The target is the beta chain of L-serine dehydratase from Peptoniphilus asaccharolyticus: MTDYSAFEVMGPIMVGPSSSHTAGACKIANVATSIVSNNYNQVEFQLHGSFAHTFKGHGTDRALVGGILGFEPDDDRIKTSFELAKQAGLNYIFTTTNLGDNYHPNSVKIVFSYPNGEEEYVIGSSIGGGAMKIVNINGIAIEFRGEYSTILLEYPEQRGVISYVSSLLTGSEYNIESLNTKKNKLTNIVTLTVEIDKPLTESLKSAILGVERFTTAKYVEV

The starting design is a 65-residue helical minibinder: LYELMDYIAANLDKDPDRALDMYDRLLPIVVAAGDPDIFAALGRLGDKVEEWHEREWMRENGLPQ

Backbone model:
Amino acid sequence: MTDYSAFEVMGPIMVGPSSSHTAGACKIANVATSIVSNNYNQVEFQLHGSFAHTFKGHGTDRALVGGILGFEPDDDRIKTSFELAKQAGLNYIFTTTNLGDNYHPNSVKIVFSYPNGEEEYVIGSSIGGGAMKIVNINGIAIEFRGEYSTILLEYPEQRGVISYVSSLLTGSEYNIESLNTKKNKLTNIVTLTVEIDKPLTESLKSAILGVERFTTAKYVEV
Amino acid sequence: LYELMDYIAANLDKDPDRALDMYDRLLPIVVAAGDPDIFAALGRLGDKVEEWHEREWMRENGLPQ
């Protein structure tokens, strides 16, 4: 598969917006940077289903890179994302993949590589109308639609985690929009997802994400 | 090239593996042609490919079409 997109070879003669899915792709990439640790030196976009076929002709490749660079979907700089990424020292790779039949056909797995050899990844789906959802973080299933700031915790089954988190939030006058738990019966690891009505303060980030030594603590801010 | 694009669109339901393979091979040909009208037509064909993938995914997952 060539690295070219239509924009690189034909120049600005192509301005047709792709589908509504290109805006969703930009949002997926933007949100993914807020989920993973800083200091990655390479990003690999693994394109699934329909994206694997259409991304070059729709400019989805530039939208994905622009999202990593922090651009909103309507940012004019998306057209020059490849040049801007090179200037910023961001290495990026596009590949194709098969995530499985359960994934929306316009899904991408974004793999962040770090200088120490570790990796993190986020899987997102562009669901039309400029909307997206994050459906996997480092192998952990989730559903983040971009509506509410969301706390994701993993921990060995134990009492008092829900009570601790909910008490801190309600004591600080947060509204909990949803709270969901799921236990992996094979490992006894619990996944706790909490949606809240406003962003966490820095003190609450410390109190929730760092205090109980969760095996996973991620926070996605809207 | 327009007739080939029409053939691809007409065959997405009948022979998707072949239609998608032909679609993937069109991009470099259309880029080499350098014609903005032909490239816009490829974009519209891409929209049909995405619509087809969504319809098939909905059907396979028991969702309303």

The target site includes a helical stretch carrying Ser50, His53, Thr54, Lys56, Gly57 and His58, with Phe7, Ser18 and His21 nearby, and a loop running from Asp101 to Asn106. All structures and outcomes here are computed, with a model's verdict standing in for an experiment. Each mutant is made from, and compared with, the working design, meaning the best sequence up to that point.

## Mutant 1: positions 27, 33 and 43

What happens when the binder takes Leu27 to Tyr and Ala33 to Leu in helix 2, plus Gly43 to Val in helix 3?

Prediction: The mutant far outperforms the start in silico and becomes the working design. The start cannot be placed reliably on the target, but now Tyr27 lies against target Lys56 and Gly57, while Val43 rests on target His58 and hydrogen-bonds to it through its own backbone. Leu33 makes no consistent contact. The added surface at 27 and 43 plausibly helps seat the binder, though no single substitution can take the credit.

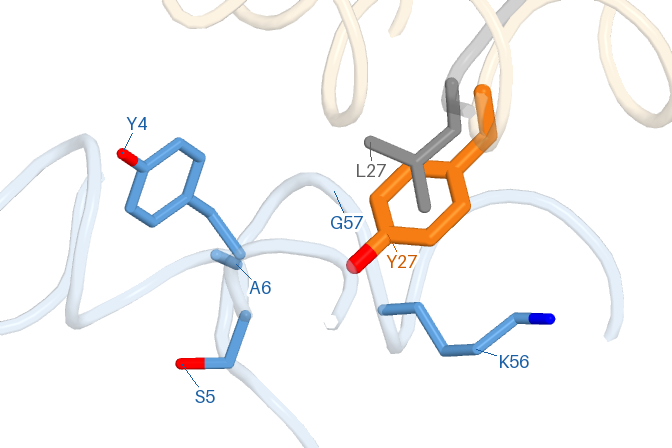
Leu27 to Tyr near target Lys56 and Gly57, with the old side chain gray, the new one orange and target residues blue. Here and below, any dashes link polar atoms that lie close in one sampled model; the text goes by what most predictions agree on, which may be fewer bonds.

## Mutant 2: position 60

How does a charge reversal in helix 3, Glu60 to Lys, affect the design?

Prediction: It is computed to be about neutral and is not kept. Glu60 sits close to the like charge of target Asp101, and Lys turns that pairing into a salt bridge. Meanwhile, binder His53 and Trp57 lose hydrogen bonds to target Ser50 and Asn102, which may offset the gain.

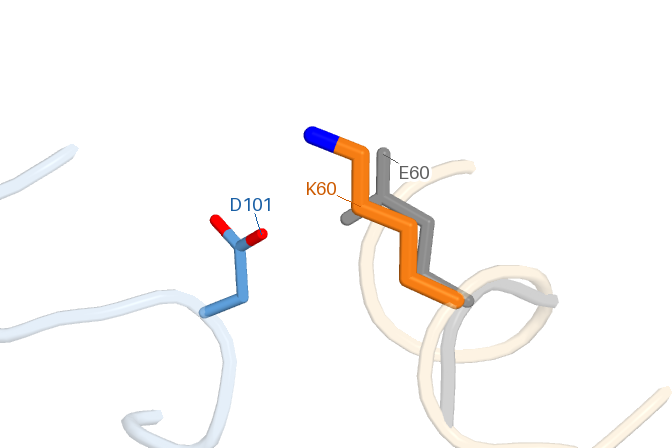
Glu60 to Lys beside target Asp101.

## Mutant 3: position 33

What comes of Leu33 to Ala, which restores the starting residue in helix 2?

Prediction: The substitution is computed to be favorable and joins Tyr27 and Val43 in the working design. Neither side chain holds a contact with the target, so the interface offers no explanation. The result does show that the first mutant's gain does not need Leu33.

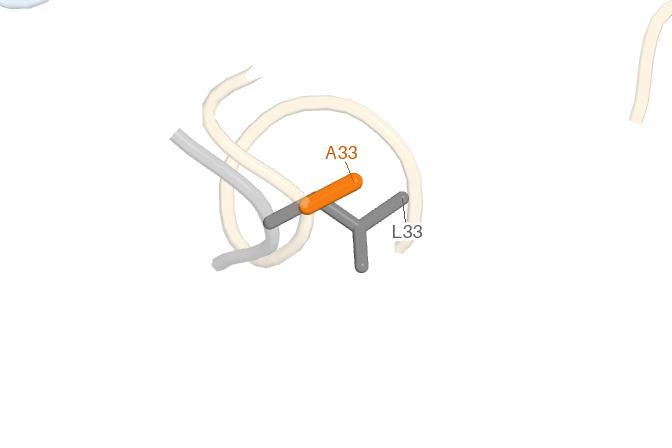
Leu33 to Ala, with no target residue close enough to draw.

## Mutant 4: serine at position 23

What does Tyr23 to Ser, in helix 2, do?

Prediction: This mutant underperforms badly in silico. The tyrosine covers target His53 and Thr54, whereas serine keeps no lasting hold on the target. New contacts appear elsewhere, but they apparently cannot replace a broad ring lying across this part of the target helix.

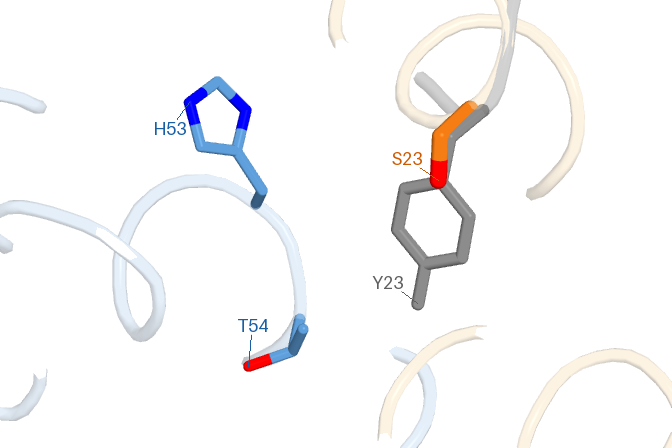
Tyr23 to Ser beside target His53 and Thr54.

## Mutant 5: lysine at position 23

And what about Tyr23 to Lys?

Prediction: Lysine is computed to be unfavorable, so Tyr23 stays. It exchanges the ring's packing on target His53 and Thr54 for a hydrogen bond to the backbone of that histidine. The penalty is milder than with serine, perhaps because lysine still reaches the target, but neither replacement supplies a flat packing surface.

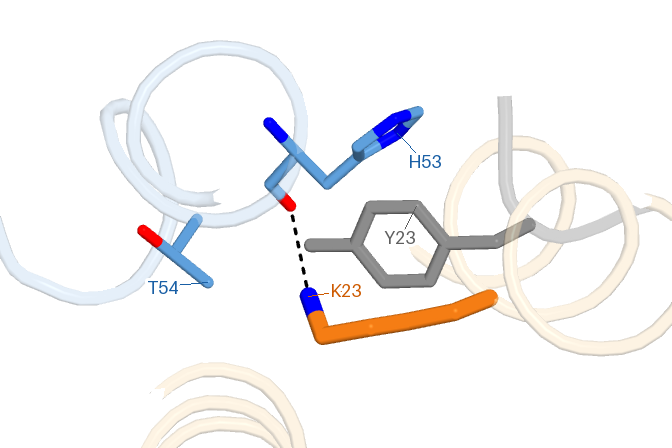
Tyr23 to Lys beside target His53 and Thr54.

## Mutant 6: positions 47, 50 and 61

How does helix 3 respond to Asp47 to His, Glu50 to Tyr and Asn61 to Lys together?

Prediction: The set is computed to be strongly unfavorable, leaving the binder's placement uncertain. In the working design, Asp47 hydrogen-bonds to target His58, Glu50 to target Thr54 and His58, and Asn61 to the backbone of target Asp101. Carboxylates are good acceptors for histidine and threonine, so replacing them with rings probably disrupts this network, although the blame cannot be divided among the substitutions.

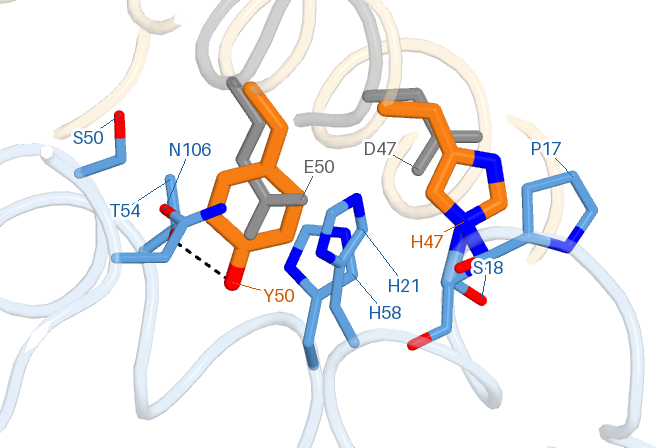
Glu50 to Tyr and Asp47 to His among target Ser18, His21, Thr54 and His58.

## Mutant 7: positions 43, 46 and 50

What if Glu50 to Tyr comes with Val43 to His and Gly46 to Ser, all in helix 3?

Prediction: In silico, the mutant underperforms by a wide margin, and no dependable binding mode emerges. Val43 and Glu50 ordinarily press against target His58, with Gly46 just grazing it and target Thr54. Every replacement is larger, so crowding is a reasonable guess. Tyr50 is shared with the previous mutant, which makes it a suspect without isolating it.

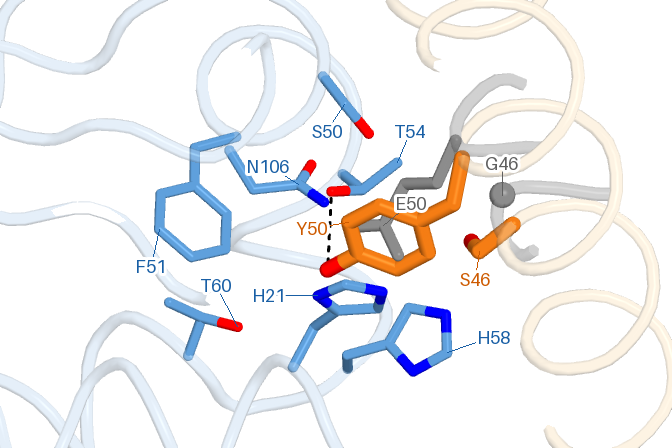
Glu50 to Tyr and Gly46 to Ser near target His21, Thr54 and His58.

## Mutant 8: position 47

What is the effect of Asp47 to Tyr alone?

Prediction: It is computed to be highly unfavorable. The helix 3 aspartate hydrogen-bonds to target His58, and with tyrosine in its place the complex can no longer be modelled with confidence. This single substitution suggests that the spot suits a short, charged acceptor far better than a bulky ring.

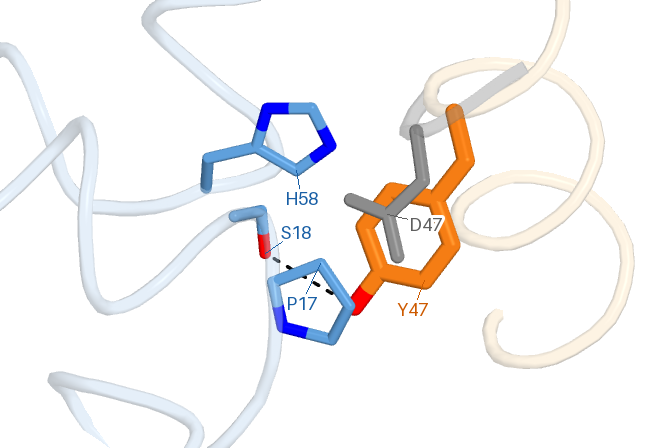
Asp47 to Tyr near target Pro17, Ser18 and His58.

## Mutant 9: position 20

How does the binder fare with Leu20 to Ile in helix 2?

Prediction: It underperforms severely in silico. Leu20 leans on target His53, while the isoleucine mutant has no well-defined position on the target. Isoleucine branches closer to the backbone, which could alter the fit or strain the helix, but the contacts do not account for so large an effect.

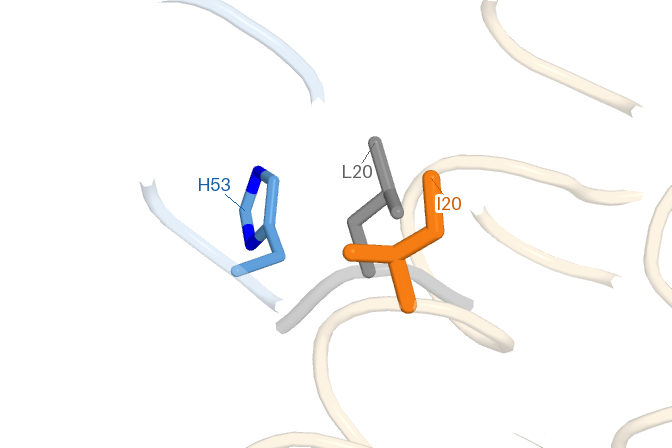
Leu20 to Ile beside target His53.

## Mutant 10: positions 20, 53 and 60

What follows from Leu20 to Phe in binder helix 2, with His53 to Ala and Glu60 to Lys in helix 3?

Prediction: The mutant roughly ties the working design in silico and is set aside. Phe20 preserves the packing on target His53. Ala53 still touches target Pro105 but gives up target Gly49 and Ser50, and Lys60 only brushes target Asp101. The binder's histidine seems dispensable, though gains and losses could be cancelling.

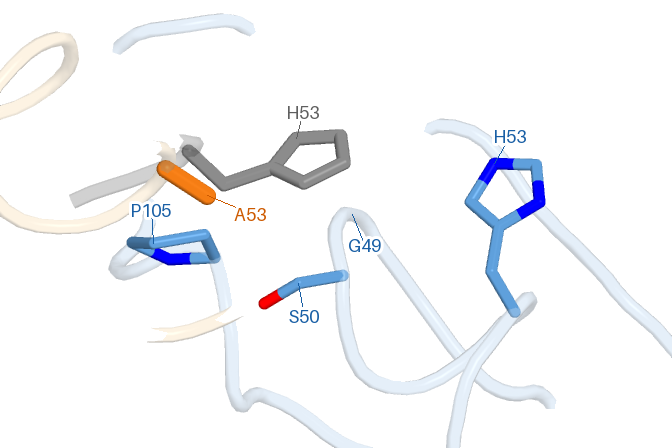
Binder His53 to Ala near target Gly49, Ser50, His53 and Pro105.

## Mutant 11: position 54

Where does Glu54 to His, in helix 3, leave the design?

Prediction: The change is computed to be very unfavorable. Both side chains merely skim target His104 and Pro105, so direct contacts do not explain it. Binder Pro36 and Phe39 shift their contacts around target Phe7, hinting that the binder sits differently.

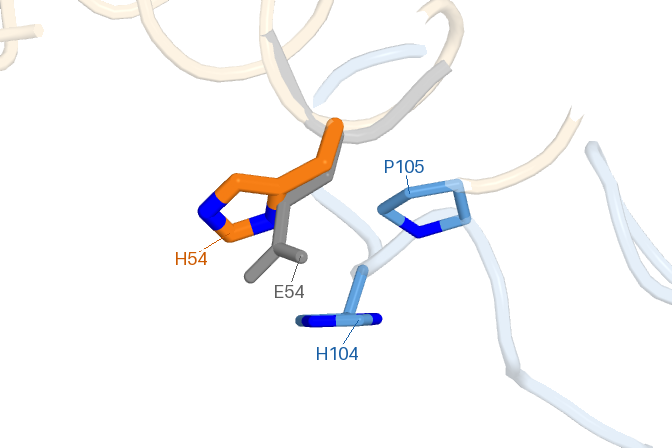
Glu54 to His near target His104 and Pro105.

## Mutant 12: position 40

What does Ala40 to Met, early in helix 3, change?

Prediction: Performance in silico is essentially level, and Ala40 remains. Alanine has no regular partner on the target, while the longer methionine reaches target Met10. The pairing is chemically sensible, but an extra hydrophobic contact need not improve a design.

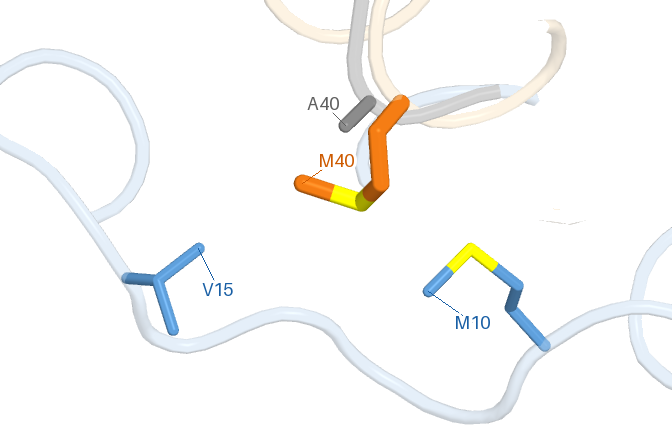
Ala40 to Met near target Met10 and Val15.

## Mutant 13: position 57

How does Trp57 to Tyr, late in helix 3, compare?

Prediction: It is computed to make little difference and is not carried forward. Tryptophan lies along target Tyr103, His104 and Pro105 and hydrogen-bonds to that loop's backbone. Tyrosine retains the packing without those bonds, suggesting that aromatic coverage may be enough here.

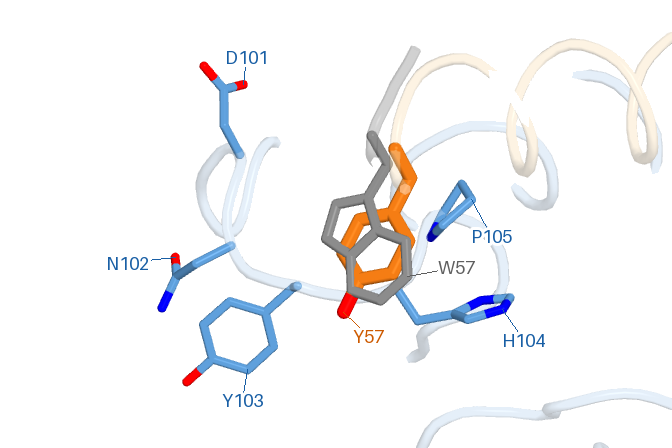
Trp57 to Tyr beside target residues Asp101 through Pro105.

## Mutant 14: position 42

What results from Leu42 to Tyr in helix 3?

Prediction: This mutant outperforms the working design in silico and takes its place. Leucine makes no stable contact, whereas tyrosine settles on target Gly57. Glycine leaves its backbone exposed, which probably suits a flat ring. Binder Asp47 also gains packing and a hydrogen bond with target Ser18, so part of the benefit may be indirect.

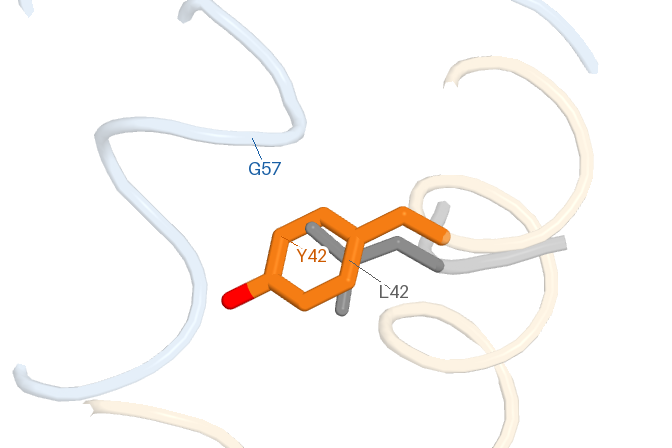
Leu42 to Tyr beside target Gly57.

## Mutant 15: positions 20, 31 and 61

With Tyr42 in place, what do Leu20 to Ile and Val31 to Asn in helix 2, plus Asn61 to Gln in helix 3, produce?

Prediction: The combination is computed to be unfavorable. Ile20 keeps the packing on target His53 this time, and Gln61 keeps the bond to the backbone of target Asp101. Unlike valine, Asn31 engages the target, hydrogen-bonding to Asp3, Ser5 and the Ala6 backbone, but binder Asp47 loses target Ser18. Given its earlier result alone, Ile20 may contribute to the decline.

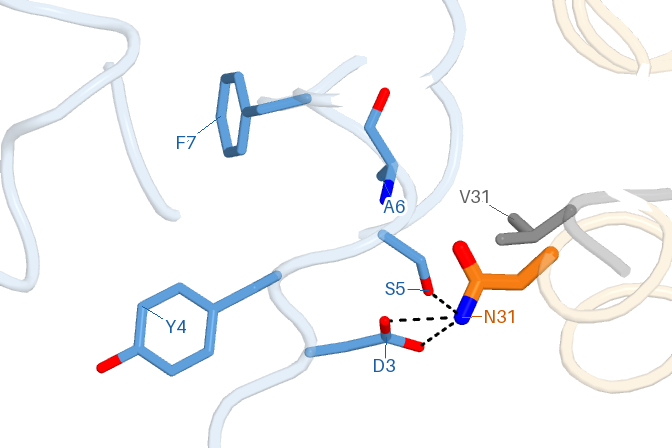
Val31 to Asn near target Asp3, Ser5 and Ala6.

## Mutant 16: positions 31, 46 and 60

How do Val31 to Leu in helix 2 and Gly46 to Glu and Glu60 to His in helix 3 play out?

Prediction: Together they underperform sharply in silico. Each adds contacts: Leu31 with target Tyr4 and Glu8, Glu46 with target Thr54, Gly57 and His58, and His60 with target Asp101. Yet binder Leu20 and Asp24 stop packing against target His53, and binder Tyr27 leaves target Gly57. One reading is that a long side chain in place of Gly46 wedges helix 2 out of position, though Glu46 is not tested alone.

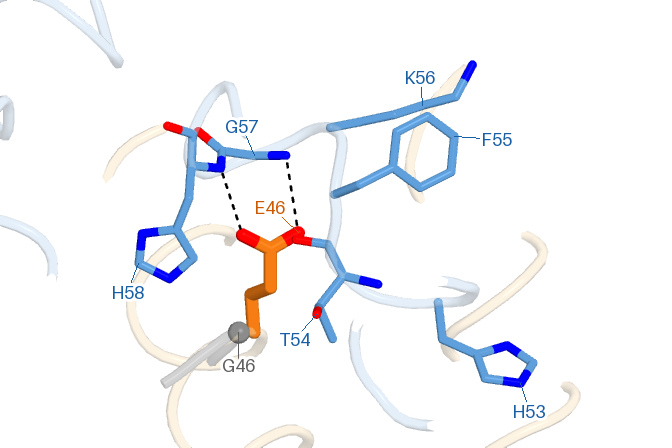
Gly46 to Glu beside target Thr54, Gly57 and His58.

## Mutant 17: position 53

What happens with His53 to Phe in the binder's helix 3?

Prediction: The computed outcome is about even, so histidine stays. Phenylalanine maintains the contacts with target Gly49, Ser50 and Pro105 and adds target His53, while binder Asp47 loses some contact with target Ser18 and His58. Along with the earlier alanine mutant, this suggests a tolerant position.

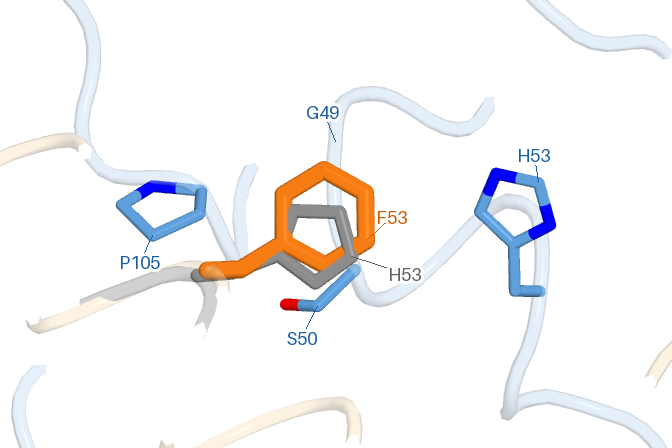
Binder His53 to Phe near target Gly49, Ser50, His53 and Pro105.

## What this target wants

The best design overall is mutant 14: LYELMDYIAANLDKDPDRALDMYDRLYPIVVAAGDPDIFAAYVRLGDKVEEWHEREWMRENGLPQ

It differs from the start by Leu27 to Tyr, Leu42 to Tyr and Gly43 to Val. It far outperforms the start in silico and has a confidently predicted interface.

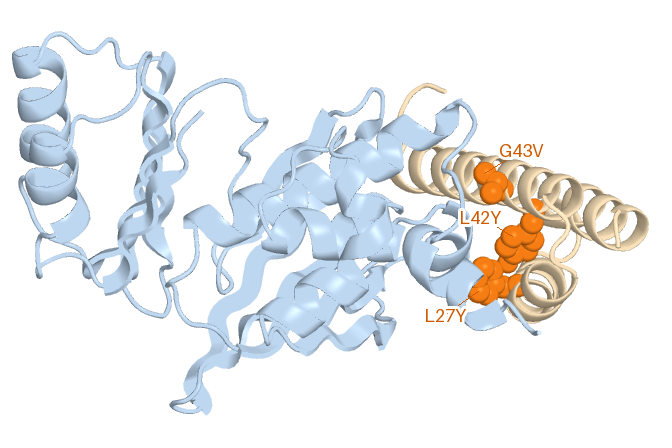
The whole complex, with the target pale blue, the binder pale orange and the side chains that differ from the start as orange spheres.

The predictions favor a binder that covers the target's His53 to Gly57 stretch with hydrophobic and aromatic side chains. On the binder, that means leucine at 20 (or perhaps phenylalanine) and tyrosine at 23, 27 and 42, with Phe39 also resting on target Gly57 and Phe7. Around target His58, they favor valine at 43, glycine at 46 and hydrogen-bonding carboxylates at 47 and 50. Single substitutions support the choices at 20, 23, 42 and 47, while the others rest on grouped changes or modelled contacts.

The target loop appears content with tryptophan or tyrosine at binder position 57, and binder positions 40, 53 and 60 allow some variation. The predictions argue against isoleucine at 20, losing the ring at 23, histidine in place of Glu54 and bulkier residues around target His58. Added contacts alone are a poor guide, especially when they come at the expense of the packing on the target helix.